The site on endonuclease YncB, a thermonuclease-family protein from Cytophagales, posed a problem of mixed chemistry. Methionine and tryptophan side chains lay among acidic and basic ones, so a binder had to cover nonpolar surface while leaving nearby charges paired or solvated. The starting design was a helical minibinder of 87 residues. Every structure and binding outcome described here was predicted by computation, and none was measured.

Target sequence: MKKLNLSLLIFFAAIPVLANDDITGKVTTVIDGNTVEILGDDNEKHKVILTGIDCPELTQAFGENAKRHLEKMMLNKKVVVKFKGKDMWGNRLAIVLIKGETDPRIDLLKEGLAWTSERNPDPELENLRIRAQEKRKGLWKEPTPTPPWTYRREQTMMEAKSS

Starting binder sequence: DEDEEEMKLIARLFLEAKAEFEEIQAKLEALLASGDDSPAAQAEIARLEKQLKRLEKRMKRLNYYWVSFMIDYDDGFLERLLEEVAQ

Predicted complex (target, then binder):
């Protein structure tokens, strides 16, 4: 009895009309623990914000640690940027996958270098944050660490007073 | 929805700051292009640069707060919301 292996080779010249939101490219700059610049395969620069986490500001405790950690993981690496939204400047909010596979948010959370989103946190990311807190990793060594959204609010109020 | 109303407020505040930033940026660019390097012009340049820096920080903070609400929105939703607030 003969088995027929029918490989249906379908070459559709399909133009991916919706692919303009997703990009592939290389990380050229890490701005902070949340933000990278990517030179896309389209030869355009894109500022991309890692969605679902909130890292300390650079002026905040652990802010430089988060930036350096992200640099070690991503700088000069090829990435796939999966579009999730835009900020008010038009920058991409995205899930960024190193070599299309590794999500740097996971290791940032495990090392206590990021918070999850203030409002609607992803449950899987929040479990990582809680475990890092239980293990007193990174910023969780502090008894009452200040969330980045609180830090930003306090900075706004301090600037208003000094004006 | 409470979240949507907060997003509209943040968007309005951001647009107001952006409009002021653009106005001050235009004044600074005109002053620099004039070639006036008098002490009065240098003081005005410094004043305008300080204002732009404050506005940039304010817009950055408003944007971070906006991002805290972000989930999978399409571009049409965001553009429509910003147009509504700008009126």
């Amino acid at each position: 009895m003969k088995k027929l292996n029918l490989s249906l080779l379908i070459f559709f010249a399909a133009i991916p009309v919706l692919a303009n939101d997703d990009i592939t490219g290389k990380v050229t700059t890490v701005i902070d623990g949340n933000t990278v610049e990517i030179l896309g395969d389209d030869n355009e620069k894109h500022k991309v914000i890692l969605t679902g986490i909130d890292c300390p500001e650079l002026t905040q405790a652990f802010g430089e640690n988060a930036k350096r950690h992200l640099e070690k993981m991503m700088l000069n690496k090829k990435v796939v940027v999966k579009f999730k939204g835009k900020d008010m400047w038009g920058n991409r909010l995205a899930i960024v996958l190193i070599k299309g596979e590794t999500d740097p948010r996971i290791d940032l959370l495990k090392e206590g270098l990021a918070w999850t989103s203030e409002r609607n946190p992803d449950p899987e990311l929040e479990n990582l944050r809680i475990r890092a807190q239980e293990k007193r990793k990174g910023l969780w060594k502090e008894p009452t660490p200040t969330p980045p959204w609180t830090y930003r609010r306090e900075q706004t109020m301090m600037e208003a007073k000094s004006s | 929805d409470e979240d949507e109303e907060e997003m509209k407020l943040i968007a309005r505040l951001f647009l107001e700051a952006k409009a002021e930033f653009e106005e001050i940026q235009a004044k600074l660019e005109a002053l620099l292009a004039s070639g006036d390097d008098s002490p009065a012009a240098q003081a005005e340049i410094a004043r305008l640069e300080k204002q732009l820096k404050r506005l940039e920080k304010r817009m950055k903070r408003l944007n971070y707060y906006w991002v805290s609400f972000m989930i999978d929105y399409d571009d049409g939703f965001l553009e429509r919301l910003l147009e509504e607030v700008a009126q």

In the starting model, the binder's Phe14, Met59, Asn63 and Trp66 gathered around the target loop bearing Met88 and Trp89. Salt bridges linked binder Asp3 and Glu6 to target Arg119, and binder Lys57 and Arg61 to target Glu159. Each binder mutant was made from, and compared with, the best design so far, termed the baseline.

F69R was expected to bind about as well as the starting design. In binder helix 2, Phe69 had rested against target Arg119, and the mutation put two positive charges close together. The binder shifted, adding contacts with target Thr156, Met157 and Ala160 while losing the salt bridge from its Lys57 to target Glu159. These changes may have offset one another, and the mutation was not kept.

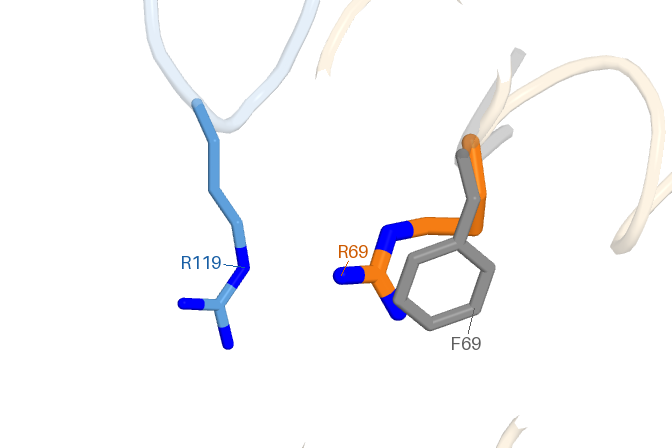
F69R beside target Arg119, with the old binder laid onto the new pose; close-ups show the old side chain in gray, the new in orange and target residues in blue. The close-ups each come from a single predicted structure, whose polar contacts are dashed; the discussion ignores those that don't recur across predictions.

K50R left predicted binding essentially unchanged. Neither lysine nor arginine at this helix 2 position held a steady contact with the target. The pose moved, and other binder residues formed polar interactions with target Lys84 and Lys86, but without evident net benefit. The starting design remained the baseline.

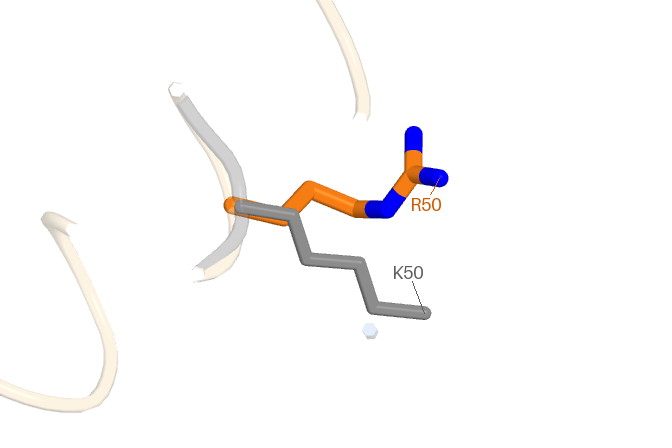
K50R, with the old binder laid onto the new pose and no target residue near enough to be drawn.

The L78Q mutant was expected to be neither a stronger nor a weaker binder. Leu78, in binder helix 3, had only grazed target Lys86 and Asp87, whereas glutamine hydrogen-bonded to the Lys86 backbone in a shifted pose. An amide gives up bonds to water to make such an interaction, which may explain the lack of gain. Leucine was retained.

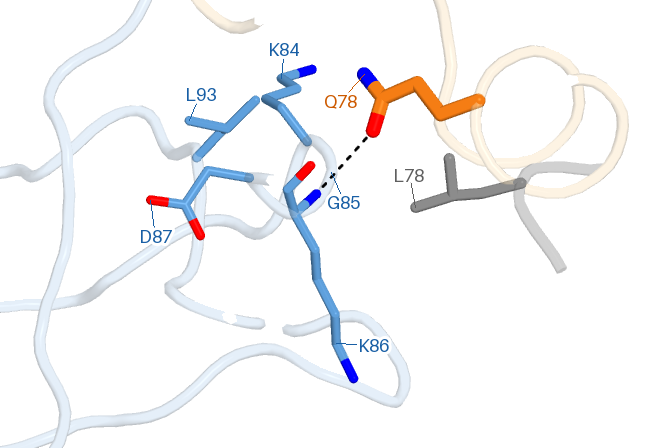
L78Q with target Lys84, Gly85, Lys86, Asp87 and Leu93.

With K57R, expected binding was again comparable to the baseline. Lys57 of binder helix 2 had formed a salt bridge with target Glu159, while arginine simply lay against that residue. This suggested that the ion pair contributed little, or that the new contact compensated for it. The mutation was set aside.

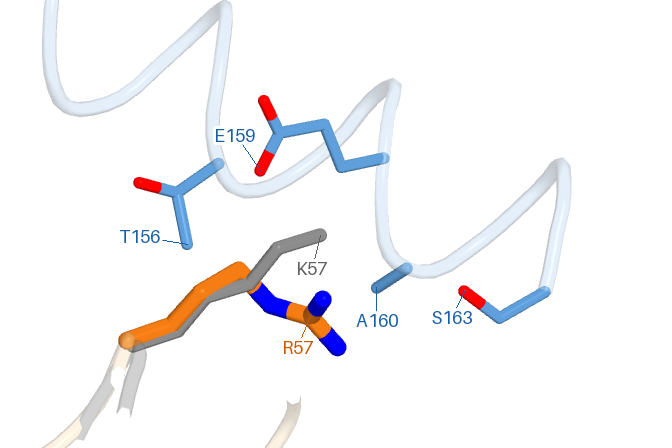
K57R with target Thr156, Glu159, Ala160 and Ser163, the old binder superimposed on the new pose.

F14L was expected to give a weaker binder. From binder helix 1, Phe14 had contacted both Met88 and Trp89 of the target. The mutant could not be placed reliably, so its contacts were unknown. A phenyl ring offers methionine and tryptophan a broad, flat surface that the smaller leucine probably could not reproduce.

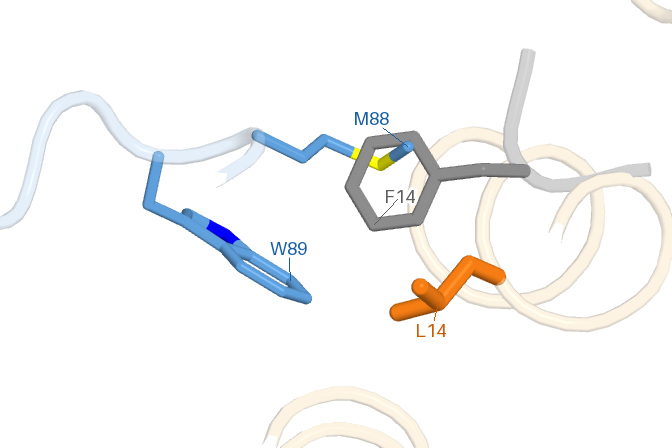
F14L with target Met88 and Trp89.

D75V was expected to be a much stronger binder and became the baseline. In binder helix 3, Asp75 had made glancing contact with target Phe83 and Lys86, and valine touched target Lys84, Gly85 and Lys86 just as lightly. The binder repositioned, however: its Glu6 paired with target Arg153, its Glu56 met target Trp89, and its Arg61 lay against target Glu159. The binder's Lys57, Val67 and Phe69 lost their respective contacts with target Glu159, Leu93 and Arg119. Removing a carboxylate, which is costly to dehydrate, may have eased the approach to the target strand, although the slight local contacts did not explain so large a gain.

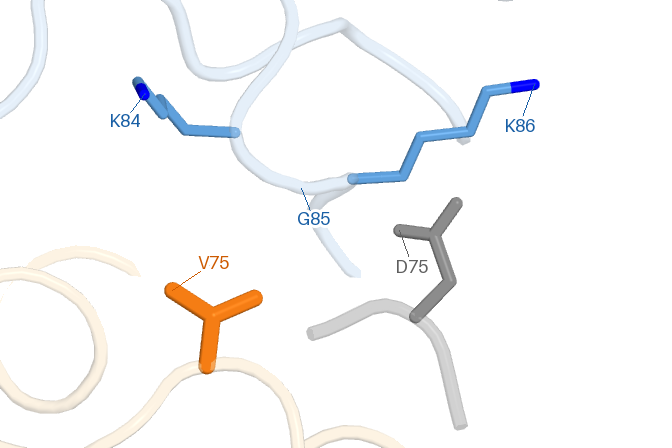
D75V with target Lys84, Gly85 and Lys86, the old binder superimposed on the new pose.

Added to this baseline, F69Y produced what was expected to be a far weaker binder. Binder Phe69 now had no steady partner, and tyrosine only brushed target Arg119. Elsewhere, binder Ser68 lost its contact with target Trp149 and its hydrogen bond to target Arg152, and binder Glu56 parted from target Trp89. The added hydroxyl therefore seemed to act indirectly, by a route that the contacts did not reveal.

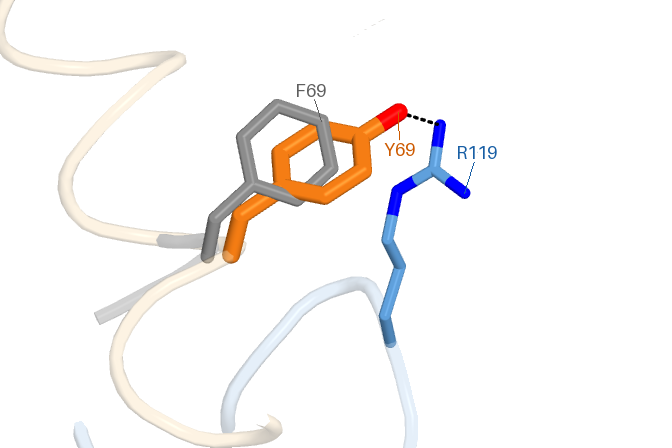
F69Y with target Arg119, the old binder superimposed on the new pose.

When F14L was repeated in the D75V background, the mutant was expected to be a much weaker binder. Binder Phe14 had still been seated on target Met88 and Trp89, and leucine again yielded no dependable model of the complex. The gain from Val75 had apparently not made the ring dispensable.

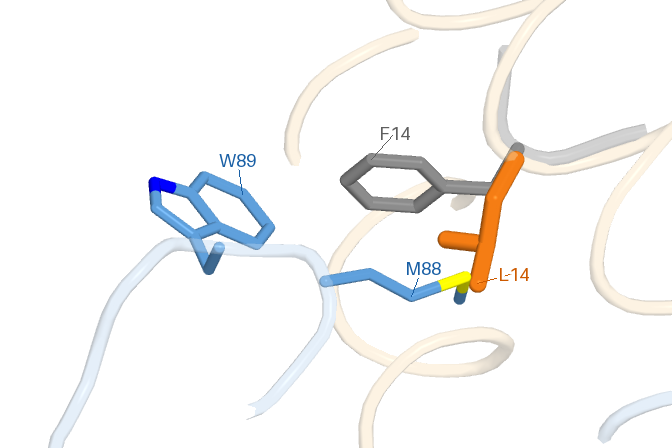
F14L with target Met88 and Trp89, the mutant superimposed on the earlier design's pose.

For R58Q, a weaker binder was expected. Arg58 in binder helix 2 had lain at the edge of contact with target Glu159 and Ser163, and glutamine kept only the marginal contact with Ser163. Binder Ser68 also left target Trp149, and the backbone of binder Ile71 lost a hydrogen bond to target Ser117. A positive charge near the target glutamate may have helped even without a salt bridge.

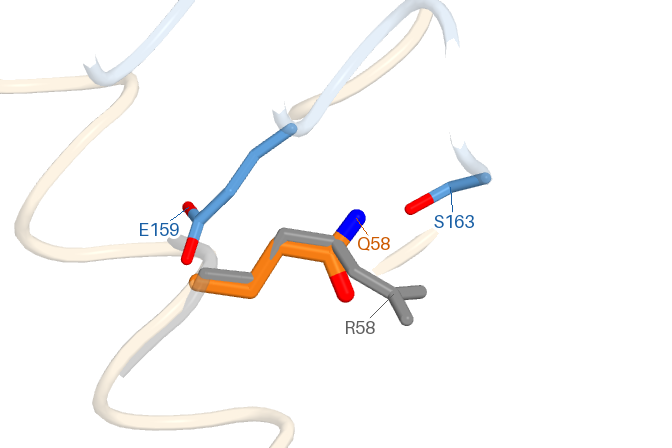
R58Q with target Glu159 and Ser163.

The F14Q mutant was expected to be a far weaker binder than the baseline. Where phenylalanine had reached both Met88 and Trp89 of the target, glutamine reached only Met88. Binder Asn63 lost its hydrogen bond to the target Met88 backbone, among other losses, and a new contact between binder Lys18 and target Trp89 did not compensate. A polar amide appeared to be a poor cover for this nonpolar pair.

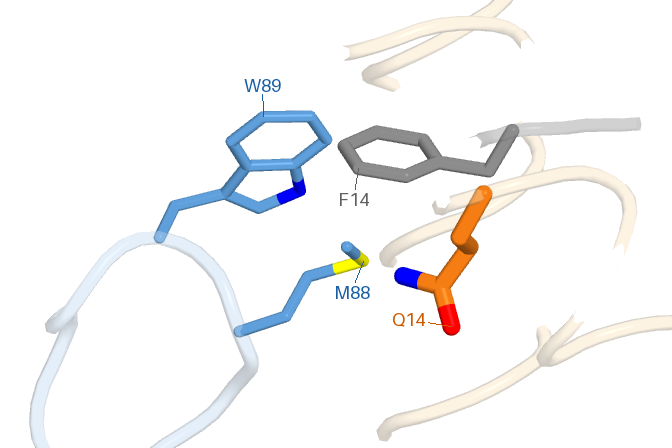
F14Q with target Met88 and Trp89.

Y65L was expected to yield a weaker binder. Tyr65 of binder helix 2 had lain along target Arg152 and Arg153 and hydrogen-bonded to the latter. Leucine touched both arginines and also target Trp149, but could not form the hydrogen bond. The pose shifted, creating salt bridges to target Asp32, Glu57 and Glu159 while separating binder Asn63 and Val67 from their respective packing partners, target Met88 and Ile49. Tyrosine's ring and hydroxyl probably suited the arginines better than an aliphatic group did.

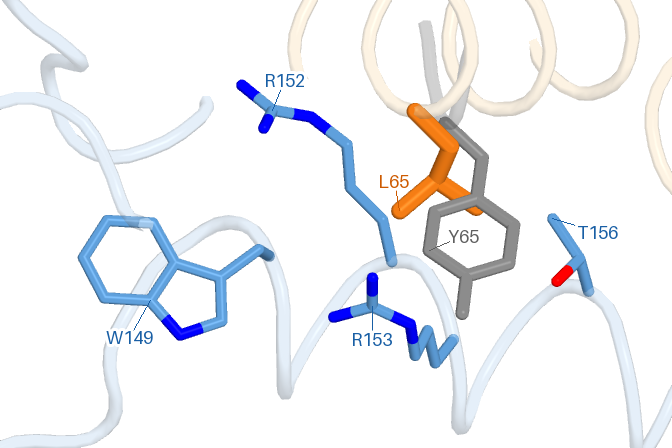
Y65L with target Trp149, Arg152, Arg153 and Thr156.

F14I was expected to be a much weaker binder. With isoleucine replacing the ring that had covered target Met88 and Trp89, no trustworthy pose emerged. As with leucine, hydrophobicity alone seemed insufficient, pointing to a need for the size or flatness of phenylalanine.

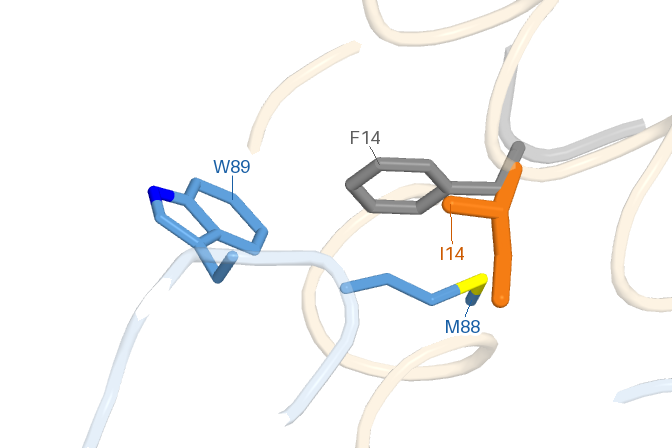
F14I with target Met88 and Trp89, the mutant superimposed on the earlier design's pose.

The mutant carrying M70L was expected to be a weaker binder. Met70, in binder helix 2, had contacted target Lys86, Asp87 and Leu93, and leucine retained only the latter two. Its branched side chain may have been harder to accommodate than flexible methionine. D75V remained the baseline.

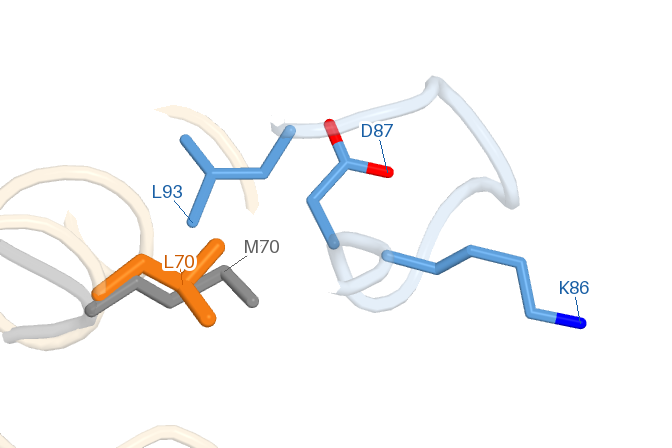
M70L with target Lys86, Asp87 and Leu93.

With Y65D, the design was expected to be a far weaker binder. Aspartate only grazed target Arg153, whereas tyrosine had hydrogen-bonded to it and rested on both it and Arg152. In the shifted pose, binder Glu6 exchanged target Arg153 for Arg119, and binder Glu56 and Arg61 no longer lay against target Trp89 and Glu159, respectively. New contacts with target Phe83 and Leu93 did not make up the loss. Although its charge complemented the arginines, aspartate fared worse than leucine, suggesting that covering their side chains mattered more than offering an opposite charge.

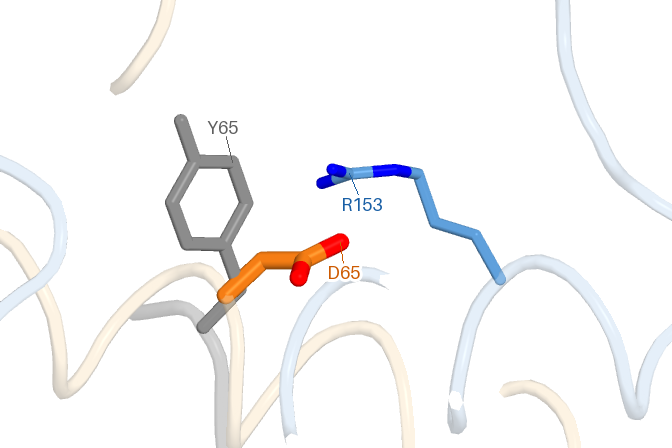
Y65D with target Arg153, the old binder superimposed on the new pose.

M70S was expected to give a stronger binder and was carried forward, making D75V+M70S the baseline. Serine made no persistent target contact, giving up those of methionine with target Lys86, Asp87 and Leu93. The adjacent binder residue Ile71, however, gained contacts with target Ile53, Thr116 and Trp149. Binder Asp72 lost hydrogen bonds to the backbone of target Glu118 and Arg119, but also escaped the like charge of Glu118. A small residue may have let its neighbors settle more favorably, which leucine, being about as bulky as methionine, would not have allowed.

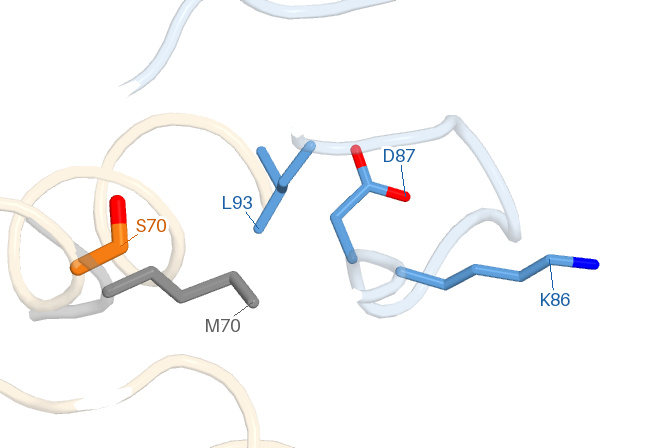
M70S with target Lys86, Asp87 and Leu93.

On this baseline, Y64M was expected to be a much weaker binder. Tyr64 in binder helix 2 had only skimmed target Glu57 and Arg152, while methionine settled against target Asn34, Ile49 and Arg152. Binder Tyr65 gained a hydrogen bond to target Arg153, but binder Ile71 withdrew from target Thr116 and Trp149, and binder Tyr73 lost its hydrogen bond to target Arg119. Closer local contact may thus have come at the expense of the fit farther along the helix. Tyrosine was retained.

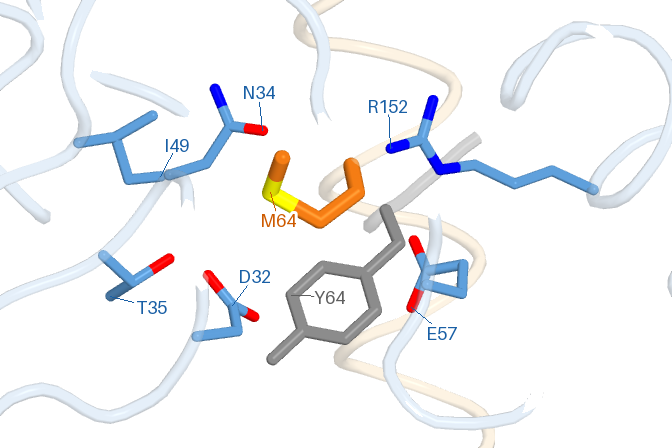
Y64M with target Asp32, Asn34, Thr35, Ile49, Glu57 and Arg152.

The best design overall was D75V+M70S, which was expected to be a much stronger binder than the starting design and had a confidently modelled interface.

Final binder sequence: DEDEEEMKLIARLFLEAKAEFEEIQAKLEALLASGDDSPAAQAEIARLEKQLKRLEKRMKRLNYYWVSFSIDYDVGFLERLLEEVAQ

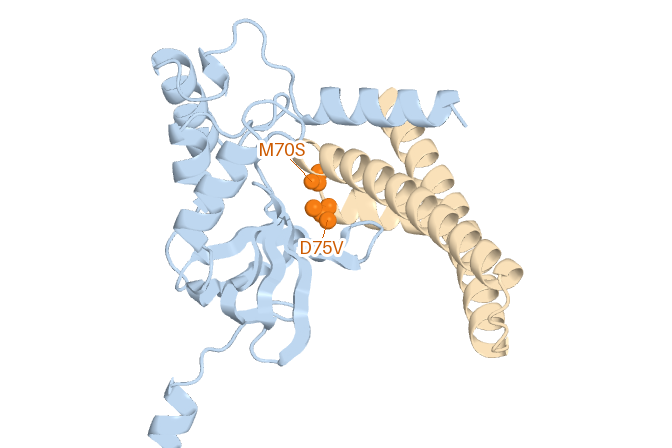
The whole final complex, with the target in pale blue, the binder in pale orange and the side chains changed by D75V+M70S as orange spheres.

Taken together, the predictions favored a binder that enclosed target Met88 and Trp89, with an aromatic ring at binder position 14 supported by Met59, Trp66 and the hydrogen-bonding Asn63. Along the target helix, they favored tyrosine at binder position 65 against target Arg152 and Arg153, and arginine at position 58 near target Glu159. They also preferred valine to aspartate at binder position 75, beside target Lys84, Gly85 and Leu93, and a small serine at position 70, with binder Ile71 seated on target Ile53, Thr116 and Trp149. They disfavored aliphatic or amide replacements for binder Phe14, leucine or aspartate at 65, glutamine at 58 and leucine at 70. Tyrosine at 69 and methionine at 64 were strongly disfavored as well, so sparse contact with the target did not mean that a binder position was free to change.